Editing an antibody against a Veillonella DUF3343 protein

The target was a DUF3343 domain-containing protein from Veillonella, possibly just one domain of it: MLTTKPTLIITFPTTTQTMAAERCCEHHHLPGRLVPIPAILSAGCGLSWAADPSDKEGLLRAFADDGITYETVTVIDL

The starting antibody Fv, with VH and VL each numbered sequentially: VH: EVQLVESGGGLVQPGGSLRLSCAASGFELGYFGMHWVRQAPGKGLEWVAATLPKIGRTTYADSVKGRFTISADTSKNTAYLQMNSLRAEDTAVYYCARNGSVKNAGMEYWGQGTLVTVSS VL: DIQMTQSPSSLSASVGDRVTITCRASQSISNKLAWYQQKPGKAPKLLIYSASTLQSGVPSRFSGSRSGTDFTLTISSLQPEDFATYYCQQSSRGGTFGQGTKVEIK

Predicted starting complex, target first:
Amino acid sequence: MLTTKPTLIITFPTTTQTMAAERCCEHHHLPGRLVPIPAILSAGCGLSWAADPSDKEGLLRAFADDGITYETVTVIDL
Amino acid sequence: EVQLVESGGGLVQPGGSLRLSCAASGFELGYFGMHWVRQAPGKGLEWVAATLPKIGRTTYADSVKGRFTISADTSKNTAYLQMNSLRAEDTAVYYCARNGSVKNAGMEYWGQGTLVTVSS
Amino acid sequence: DIQMTQSPSSLSASVGDRVTITCRASQSISNKLAWYQQKPGKAPKLLIYSASTLQSGVPSRFSGSRSGTDFTLTISSLQPEDFATYYCQQSSRGGTFGQGTKVEIK
């Protein structure tokens, strides 16, 4: 039986904001990676940022400080 | 300015192979859904394949599954369509296209197309 | 693959007419439906995405709507430049196009 784990998913309104979020995380050495938005479909799928739930406040503070607009912030089992 | 330029079309015999290229400029290719769409002479549009290069995702139409491979080289900002075991019914103008930047966007940007003719 | 049944296959209309084109999906695709316009010898042009959202730069006489798995493109007052073939496309699984509707100006 595969175990799932809680994963923080942050979505963005545009690909441009998603790219900015990735660059923000690289610049500030913040954790996470790009993943497809959960409930992913093939062509036309958006990207989201995935990280450990314990990193939520640090990530959101850095995004706010860098002027990055996020859309949803959700913890889901992956 | 976003631009997509297809190349690599031509005449090929049935059973042959051909590789199409889609050179992208004005954006980083890896972050966007990239598509191949074909149109046989006098016919409608047929979606062929898609990739989201940053996460390695690929999807194919049933009509080409097992014969065609979509790929991308982000260092060259170029997407590719490898076409093997070509058939007469693969004759078409092949377009590459990119999704828009918003969620659920359609294919906002298109190249000019490259003609592939599969004939004896 | 999800099939998209587009109707009519062609129509003739006069400048100023209201034109309606319909697509039906073979299964639920949510709002993941786009409309394209294609003129002879040109690549398609995106008109509407997410069933009803107008693409930037597209005239407001174009609109889209959804009822379940039935989707409609409407041109409220047909113009001479609207002579073209129109395609719907689902993006729920892959990217299946409808067969197209050729709009001819009388």
């Amino acid at each position: 039986m595969l175990t799932t784990k809680p994963t923080l998913i942050i979505t963005f309104p545009t690909t441009t904001q998603t790219m900015a979020a990735e660059r923000c995380c690289e610049h500030h050495h913040l954790p996470g990676r790009l993943v497809p938005i959960p409930a992913i479909l093939s062509a036309g799928c958006g990207l989201s940022w995935a990280a450990d739930p314990s990193d939520k406040e640090g990530l959101l503070r850095a995004f706010a400080d860098d002027g990055i607009t996020y859309e949803t912030v959700t913890v889901i089992d992956l | 300015e976003v631009q997509l330029v297809e190349s690599g079309g031509g005449l090929v015999q049935p059973g042959g192979s051909l590789r199409l290229s889609c050179a992208a400029s004005g954006f980083e290719l890896g972050y966007f859904g990239m598509h191949w769409v074909r149109q046989a002479p006098g016919k409608g549009l047929e979606w062929v394949a898609a990739t989201l290069p940053k996460i390695g995702r690929t999807t194919y139409a049933d009509s080409v599954k097992g014969r065609f491979t979509i790929s991308a080289d982000t260092s060259k900002n170029t997407a590719y369509l490898q076409m093997n075991s070509l058939r007469a019914e693969d004759t078409a103008v092949y377009y590459c296209a990119r999704n828009g930047s918003v969620k659920n966007a359609g294919m906002e940007y298109w190249g000019q197309g490259t003609l592939v003719t599969v004939s004896s | 693959d999800i099939q998209m049944t587009q109707s009519p296959s062609s129509l003739s209309a006069s400048v100023g007419d209201r034109v309606t084109i319909t697509c039906r999906a073979s299964q639920s695709i949510s709002n993941k439906l786009a409309w394209y316009q294609q003129k002879p010898g040109k690549a398609p042009k995106l008109l509407i995405y997410s069933a009803s959202t107008l693409q930037s730069g597209v005239p407001s006489r174009f609109s889209g709507s959804r009822s379940g798995t039935d989707f409609t493109l409407t041109i409220s007052s047909l113009q001479p430049e609207d002579f073209a073939t129109y395609y719907c496309q689902q993006s729920s699984r892959g990217g299946t196009f409808g067969q197209g509707t050729k709009v001819e100006i009388k």

All structures and binding effects here were computed rather than measured, and they could be mistaken.

Trial 1 made the edits VH F32->H + VH R57->M. In simulations of the complex, this variant was predicted to bind less favorably than the reference, which at this point was the starting design. The edits put a smaller, more polar ring in CDR-H1 and removed a positive charge from CDR-H2. Neither antibody settled into a reliable position on the target, so there were no trustworthy contacts to explain the difference.

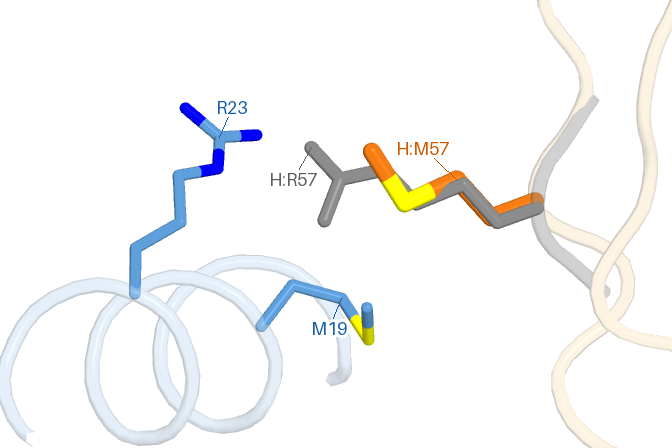
VH R57->M near target M19 and R23, with the old binder overlaid on the new pose; in the close-ups the old side chain is gray, the new one orange and the target blue. Here and below, any dashes link polar atoms that lie close in one sampled model; the text follows the consensus of the predictions, so the two can differ.

Trial 2 was VH F32->L + VH K103->P. With these in place, the binder was predicted to bind the target worse. Leucine kept the CDR-H1 position hydrophobic without a ring, while proline took a charge and a backbone NH out of CDR-H3. The placement remained uncertain, and the loss could not be traced to either edit.

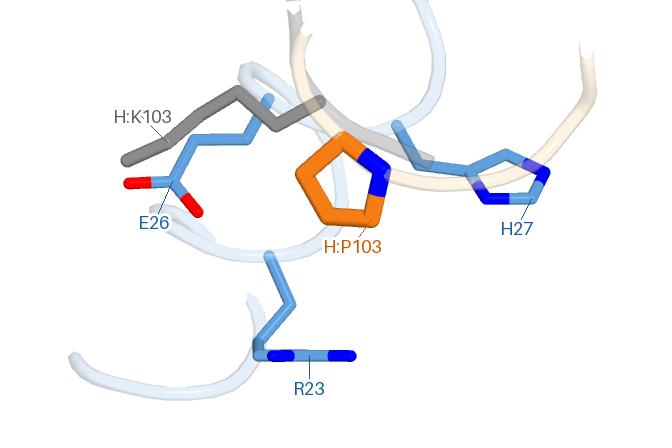
VH K103->P near target R23, E26 and H27, with the old binder overlaid on the new pose.

In trial 3, VH A50->G + VH L52->F reduced predicted binding. Both positions lie in CDR-H2, where one lost its methyl group and the other gained an aromatic ring. The model again offered no dependable complex in which to judge the fit.

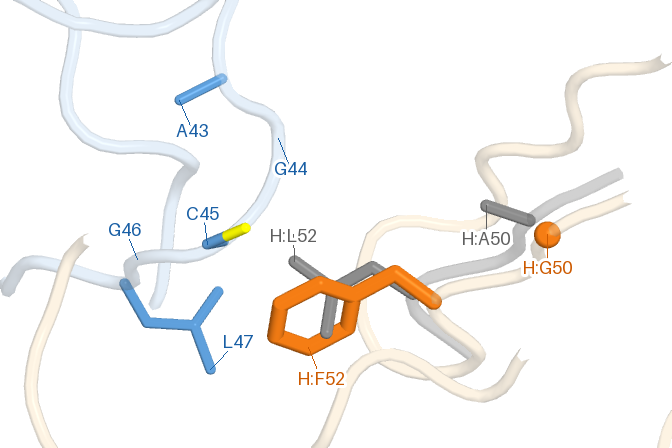
VH A50->G + VH L52->F with target A43, G44, C45, G46 and L47.

Trial 4 combined VH F32->R + VH A50->V, and the variant's computed binding was less favorable than that of the reference. A long, charged side chain replaced the CDR-H1 ring, and a branched one added bulk to CDR-H2. What either touched on the target was unresolved.

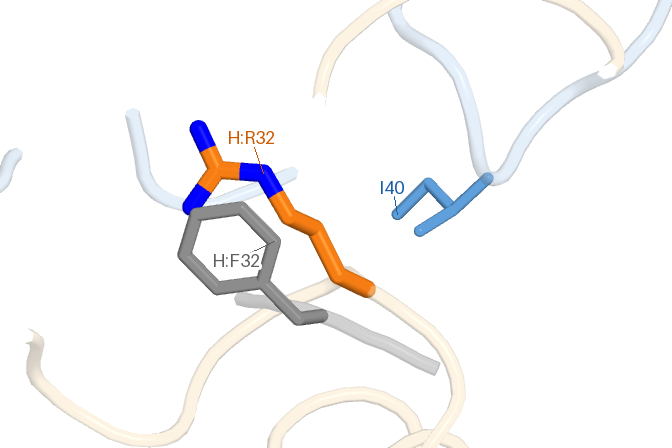
VH F32->R near target I40, with the old binder overlaid on the new pose.

With trial 5's VH A50->R + VH I55->Y, the antibody was expected to bind worse. Both edits enlarged CDR-H2 side chains, but they gave no well-defined binding mode. Glycine, valine and arginine had now each fared worse at VH 50, always alongside another edit, so this was only weak evidence for alanine.

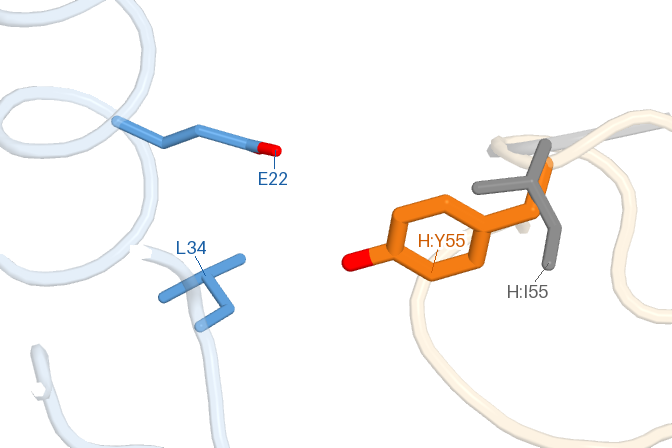
VH I55->Y near target E22 and L34, with the old binder overlaid on the new pose.

In trial 6, VH Y31->T + VH F32->L lowered computed binding. Together they stripped two neighboring aromatic rings from CDR-H1. Such rings often supply much of an antibody's binding surface, though the pose was too uncertain to show whether that mattered here.

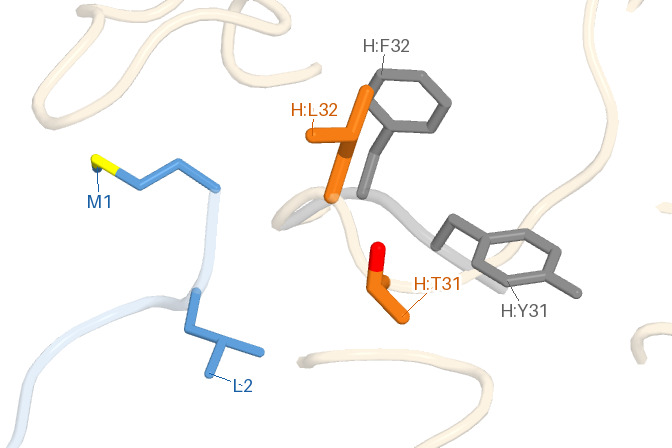
VH Y31->T + VH F32->L near target M1 and L2, with the old binder overlaid on the new pose.

Trial 7 introduced VH N99->R + VL R93->H, a variant predicted in simulations to bind less favorably than the reference. CDR-H3 gained a positive charge and CDR-L3 largely lost one. No credible docking emerged to suggest why.

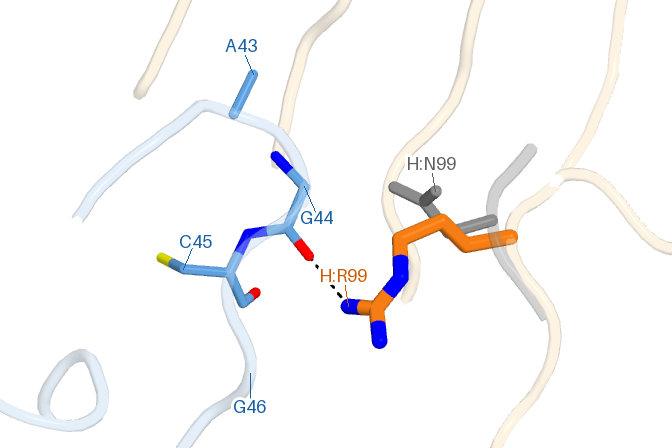
VH N99->R with target A43, G44, C45 and G46.

Trial 8 was VH E28->D + VL R93->N, and the resulting binder was predicted to hold the target less well. The CDR-H1 acid kept its charge on a shorter side chain, and the CDR-L3 position became neutral. Here too, the contacts could not be read with confidence.

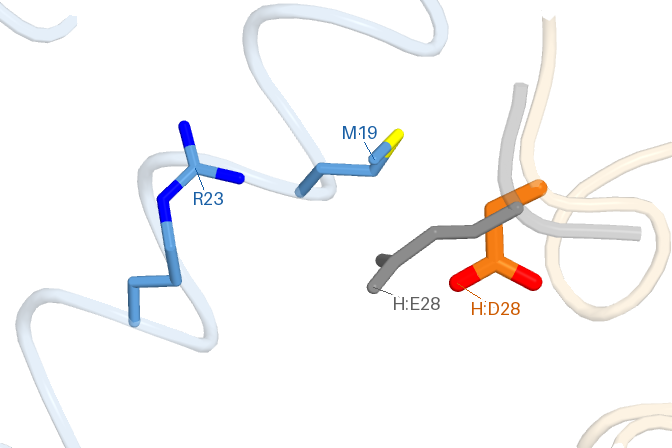
VH E28->D with target M19 and R23.

In trial 9, VH F32->T + VH N104->S weakened modelled binding. The edits left small hydroxyl-bearing side chains in CDR-H1 and CDR-H3, and the antibody still had no settled place on the target. Nothing from the trials so far was carried forward.

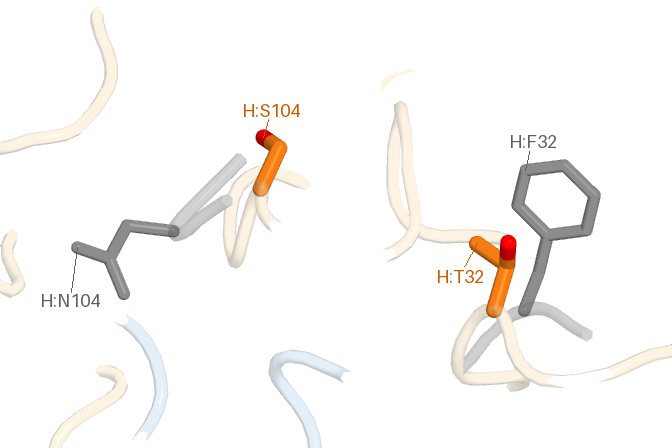
VH F32->T + VH N104->S, with the old binder overlaid on the new pose and no target residue near enough to draw.

Trial 10 made VH S101->D + VL K32->T. In simulations, this variant was predicted to bind far more favorably than the reference, and it had an interface clear enough to read. VH D101, in CDR-H3, rested against target T14 and formed a main-chain hydrogen bond with target T15. It also hydrogen-bonded to the backbone of target T15 and T16, and to the T16 side chain. In CDR-L1, VL T32 lay against target A43.

Target T15 and T16 sit at the start of a helix, where backbone NH groups lack their usual partners and a negative charge is welcome. An aspartate probably caps that spot better than a serine can. A compact threonine may also suit the small loop residue A43 better than a long, charged lysine. The edits came together, so neither could take sole credit, and both were carried into the new reference.

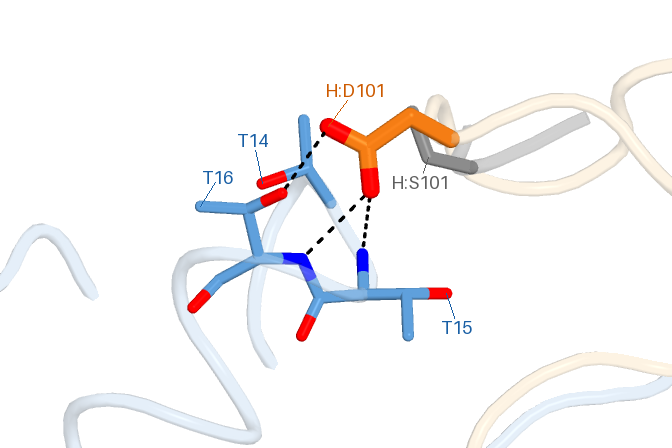
VH S101->D with target T14, T15 and T16.

Trial 11 tried VH Y31->W + VH F32->W, and with these the binder was predicted to bind far worse. VH Y31 had sat against target M19, E22 and L34, with a hydrogen bond to E22. Tryptophan kept those neighbors and reached target T15, T18 and L47 as well, but lost the hydrogen bond. VH W32 added target M19 to the T15 contact that phenylalanine had made. The antibody also moved on the target, and VH E28 came away from M19. The larger rings touched more surface, yet seemingly at the cost of a well-matched fit along the helix, and they were not kept.

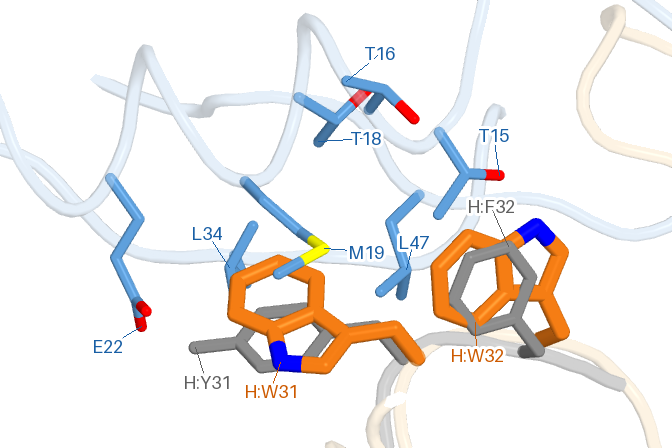
VH Y31->W + VH F32->W with target T15, T16, T18, M19, E22, L34 and L47.

In trial 12, VH L52->G + VL S92->N reduced predicted binding. VH L52 had made a hydrophobic contact with target L47, whereas glycine only grazed target C45. In CDR-L3, VL S92 had hydrogen-bonded to the backbone of target A43, which asparagine merely brushed.

The binder sat differently, too. VH P53 picked up target L47 and VH D101 pressed closer to target T15, but VH I55 left L47, and VH E28 lost both its contact with target M19 and its salt bridge to target R23. Removing the leucine may have opened a gap that the antibody shifted to fill, although the VL edit could also have contributed. The reference stayed as it was.

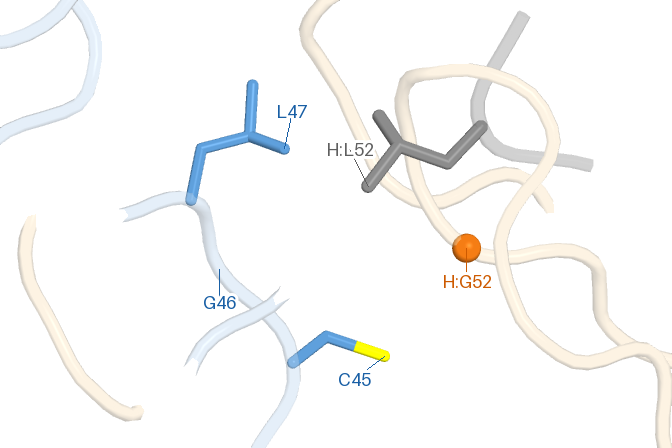
VH L52->G with target C45, G46 and L47.

Trial 13 paired VH G33->V + VH V102->R, and the modelled complex was more favorable than that of the reference. VH G33, in CDR-H1, had made no consistent contact, and valine just reached target C45. In CDR-H3, VH R102 skimmed target P13 and T14, much as valine had. These faint contacts did not explain the gain. Replacing glycine might have steadied CDR-H1, and arginine might suit an exposed position, but both ideas are conjecture. The two edits joined VH D101 and VL T32 in the reference.

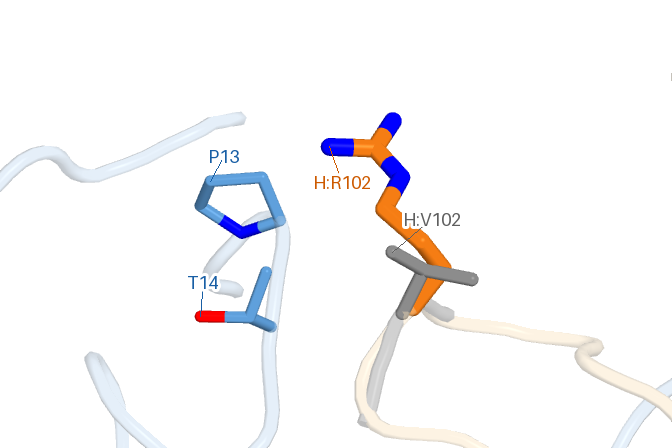
VH V102->R with target P13 and T14.

Trial 14 was VH R57->G + VH D101->L, which left a binder expected to bind far worse. VH R57 had leaned on target P36, and VH D101 had held the hydrogen bonds at target T15 and T16. After the edits, the model could no longer place the antibody reliably. A leucine side chain cannot accept hydrogen bonds, so the result fitted the idea that aspartate anchored the complex at the start of the helix. The arginine was removed at the same time, however, and may account for part of the loss. Both edits were dropped.

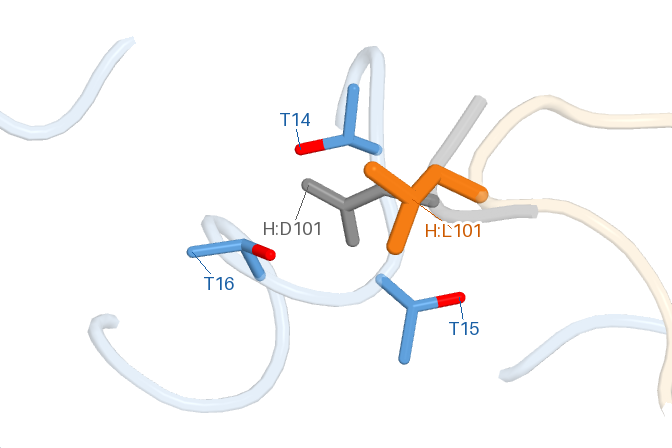
VH D101->L with target T14, T15 and T16.

In trial 15, VH Y31->W + VH I55->Y sharply reduced computed binding. Tryptophan again spread over target T15, T18 and L47 in addition to tyrosine's neighbors, and again gave up the hydrogen bond to target E22. VH I55 had bridged target P36 and L47, while tyrosine there reached only P36. A new contact between VH D101 and target T15 did not make up the difference. Both variants with VH W31 had now fared far worse, which cast suspicion on it without isolating it, and neither edit was kept.

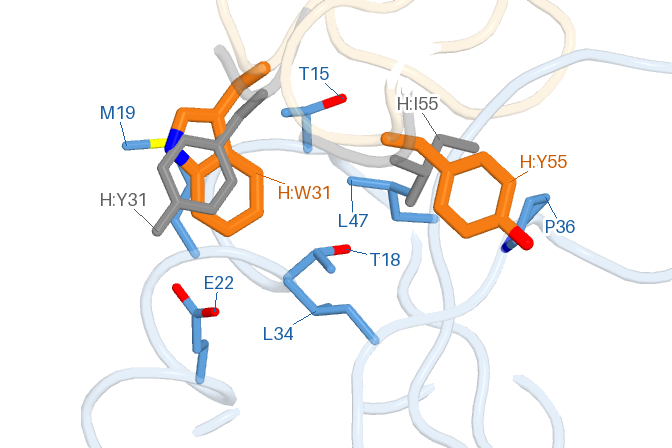
VH Y31->W + VH I55->Y with target T15, T18, M19, E22, L34, P36 and L47.

Trial 16 made VH Y31->F + VL S30->G, and in simulations the variant was predicted to bind less favorably than the reference. Phenylalanine is tyrosine without the hydroxyl. It stayed against target M19 and E22, but lost the hydrogen bond to E22 and the contact with target L34. VL S30, in CDR-L1, had only a glancing contact with target A43, and glycine had no lasting one. With so little lost on the VL side, the missing hydroxyl seemed the likelier cause, though glycine could also have loosened its loop. The reference was unchanged.

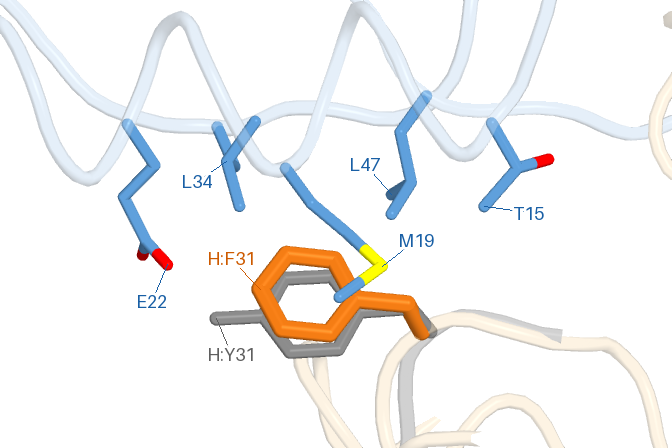
VH Y31->F with target T15, M19, E22, L34 and L47.

With trial 17's VH E28->S + VH Y31->H, the antibody was predicted to bind far worse. VH E28 had lain along target M19 and formed a salt bridge with target R23. Serine, short and uncharged, lost the bridge and hardly reached M19. VH H31 kept a hydrogen bond to target E22 and touched M19 and L47, but no longer nestled against E22 or L34. That hydrogen bond was therefore not enough to rescue the pair. The lost salt bridge, the smaller ring or both probably loosened the modelled hold on the helix, and the edits were discarded.

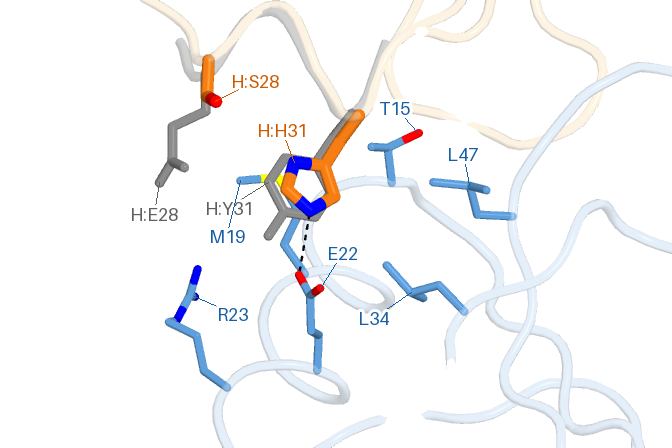
VH E28->S + VH Y31->H with target T15, M19, E22, R23, L34 and L47.

In trial 18, VH F32->T + VH K103->T greatly weakened modelled binding. VH T32 still met target T15, as phenylalanine had. VH K103 had formed a main-chain hydrogen bond with target P13, lain against target I37 and made a salt bridge with target E71. Threonine kept the main-chain bond and added one to the backbone of target F12, but lost both I37 and E71. Nearby, VH D101 lost a hydrogen bond to the backbone of target T15. Lysine's long stem and charged tip appeared to do two jobs that threonine could not, although the loss of the ring at VH 32 may also have counted. Neither edit was kept.

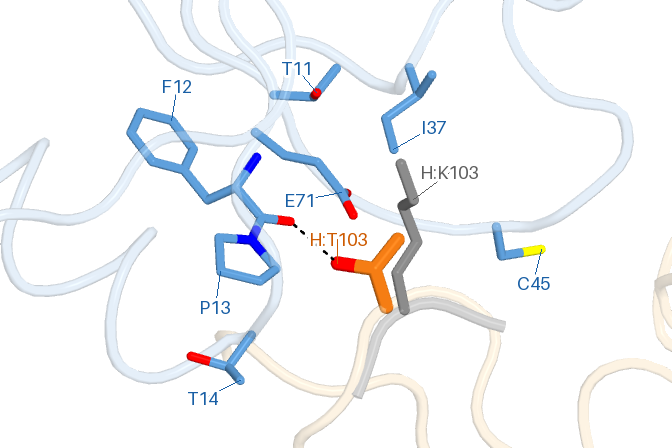
VH K103->T with target T11, F12, P13, T14, I37, C45 and E71.

The best design overall came from trial 13 and carried VH G33->V + VH S101->D + VH V102->R + VL K32->T. It was predicted to bind far better than the start, with moderate confidence in its interface.

Its sequence was: VH: EVQLVESGGGLVQPGGSLRLSCAASGFELGYFVMHWVRQAPGKGLEWVAATLPKIGRTTYADSVKGRFTISADTSKNTAYLQMNSLRAEDTAVYYCARNGDRKNAGMEYWGQGTLVTVSS VL: DIQMTQSPSSLSASVGDRVTITCRASQSISNTLAWYQQKPGKAPKLLIYSASTLQSGVPSRFSGSRSGTDFTLTISSLQPEDFATYYCQQSSRGGTFGQGTKVEIK

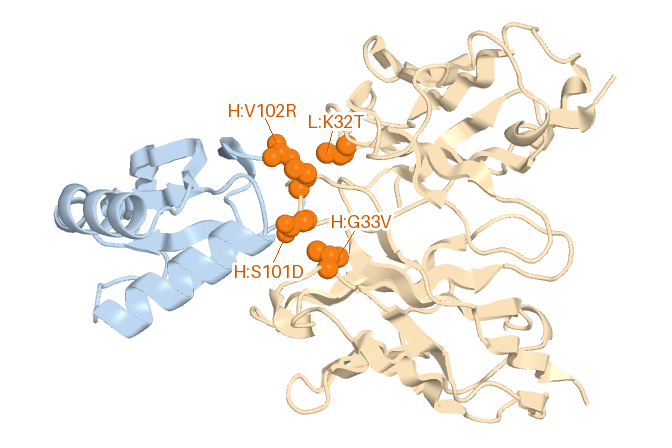
The whole final complex, with the target pale blue, the binder pale orange and the side chains that differ from the start as orange spheres.

For this target, the predictions favored a binder that caps the start of the helix at T15 and T16 with a short acidic side chain, here VH D101. Beside it, they favored a long, positive residue at VH 103 that can cross target I37 and reach E71. VH N104 added hydrogen bonds to target S42 and the backbone of G44, and a compact VL T32 met A43 in the same loop.

Along the helix, the favored arrangement was VH F32 against target T15, an acid at VH 28 long enough to reach R23, and tyrosine at VH 31, whose ring lay on M19 and L34 while its hydroxyl paired with E22. VH K54, which was never varied, also formed a salt bridge with target E22. The hydrophobic patch at target P36 and L47 was covered by the aliphatic VH L52 and I55, with VH R57 resting on P36.

The predictions argued against oversized rings at VH 31, 32 and 55, against cutting back the side chains at VH 28, 52 and 103, and against a hydrophobic residue at VH 101. Every trial changed two residues, so these preferences are inferences. Taken together, they favored well-placed hydrogen bonds and charge pairs, backed by snug hydrophobic contacts, over simply touching more of the target.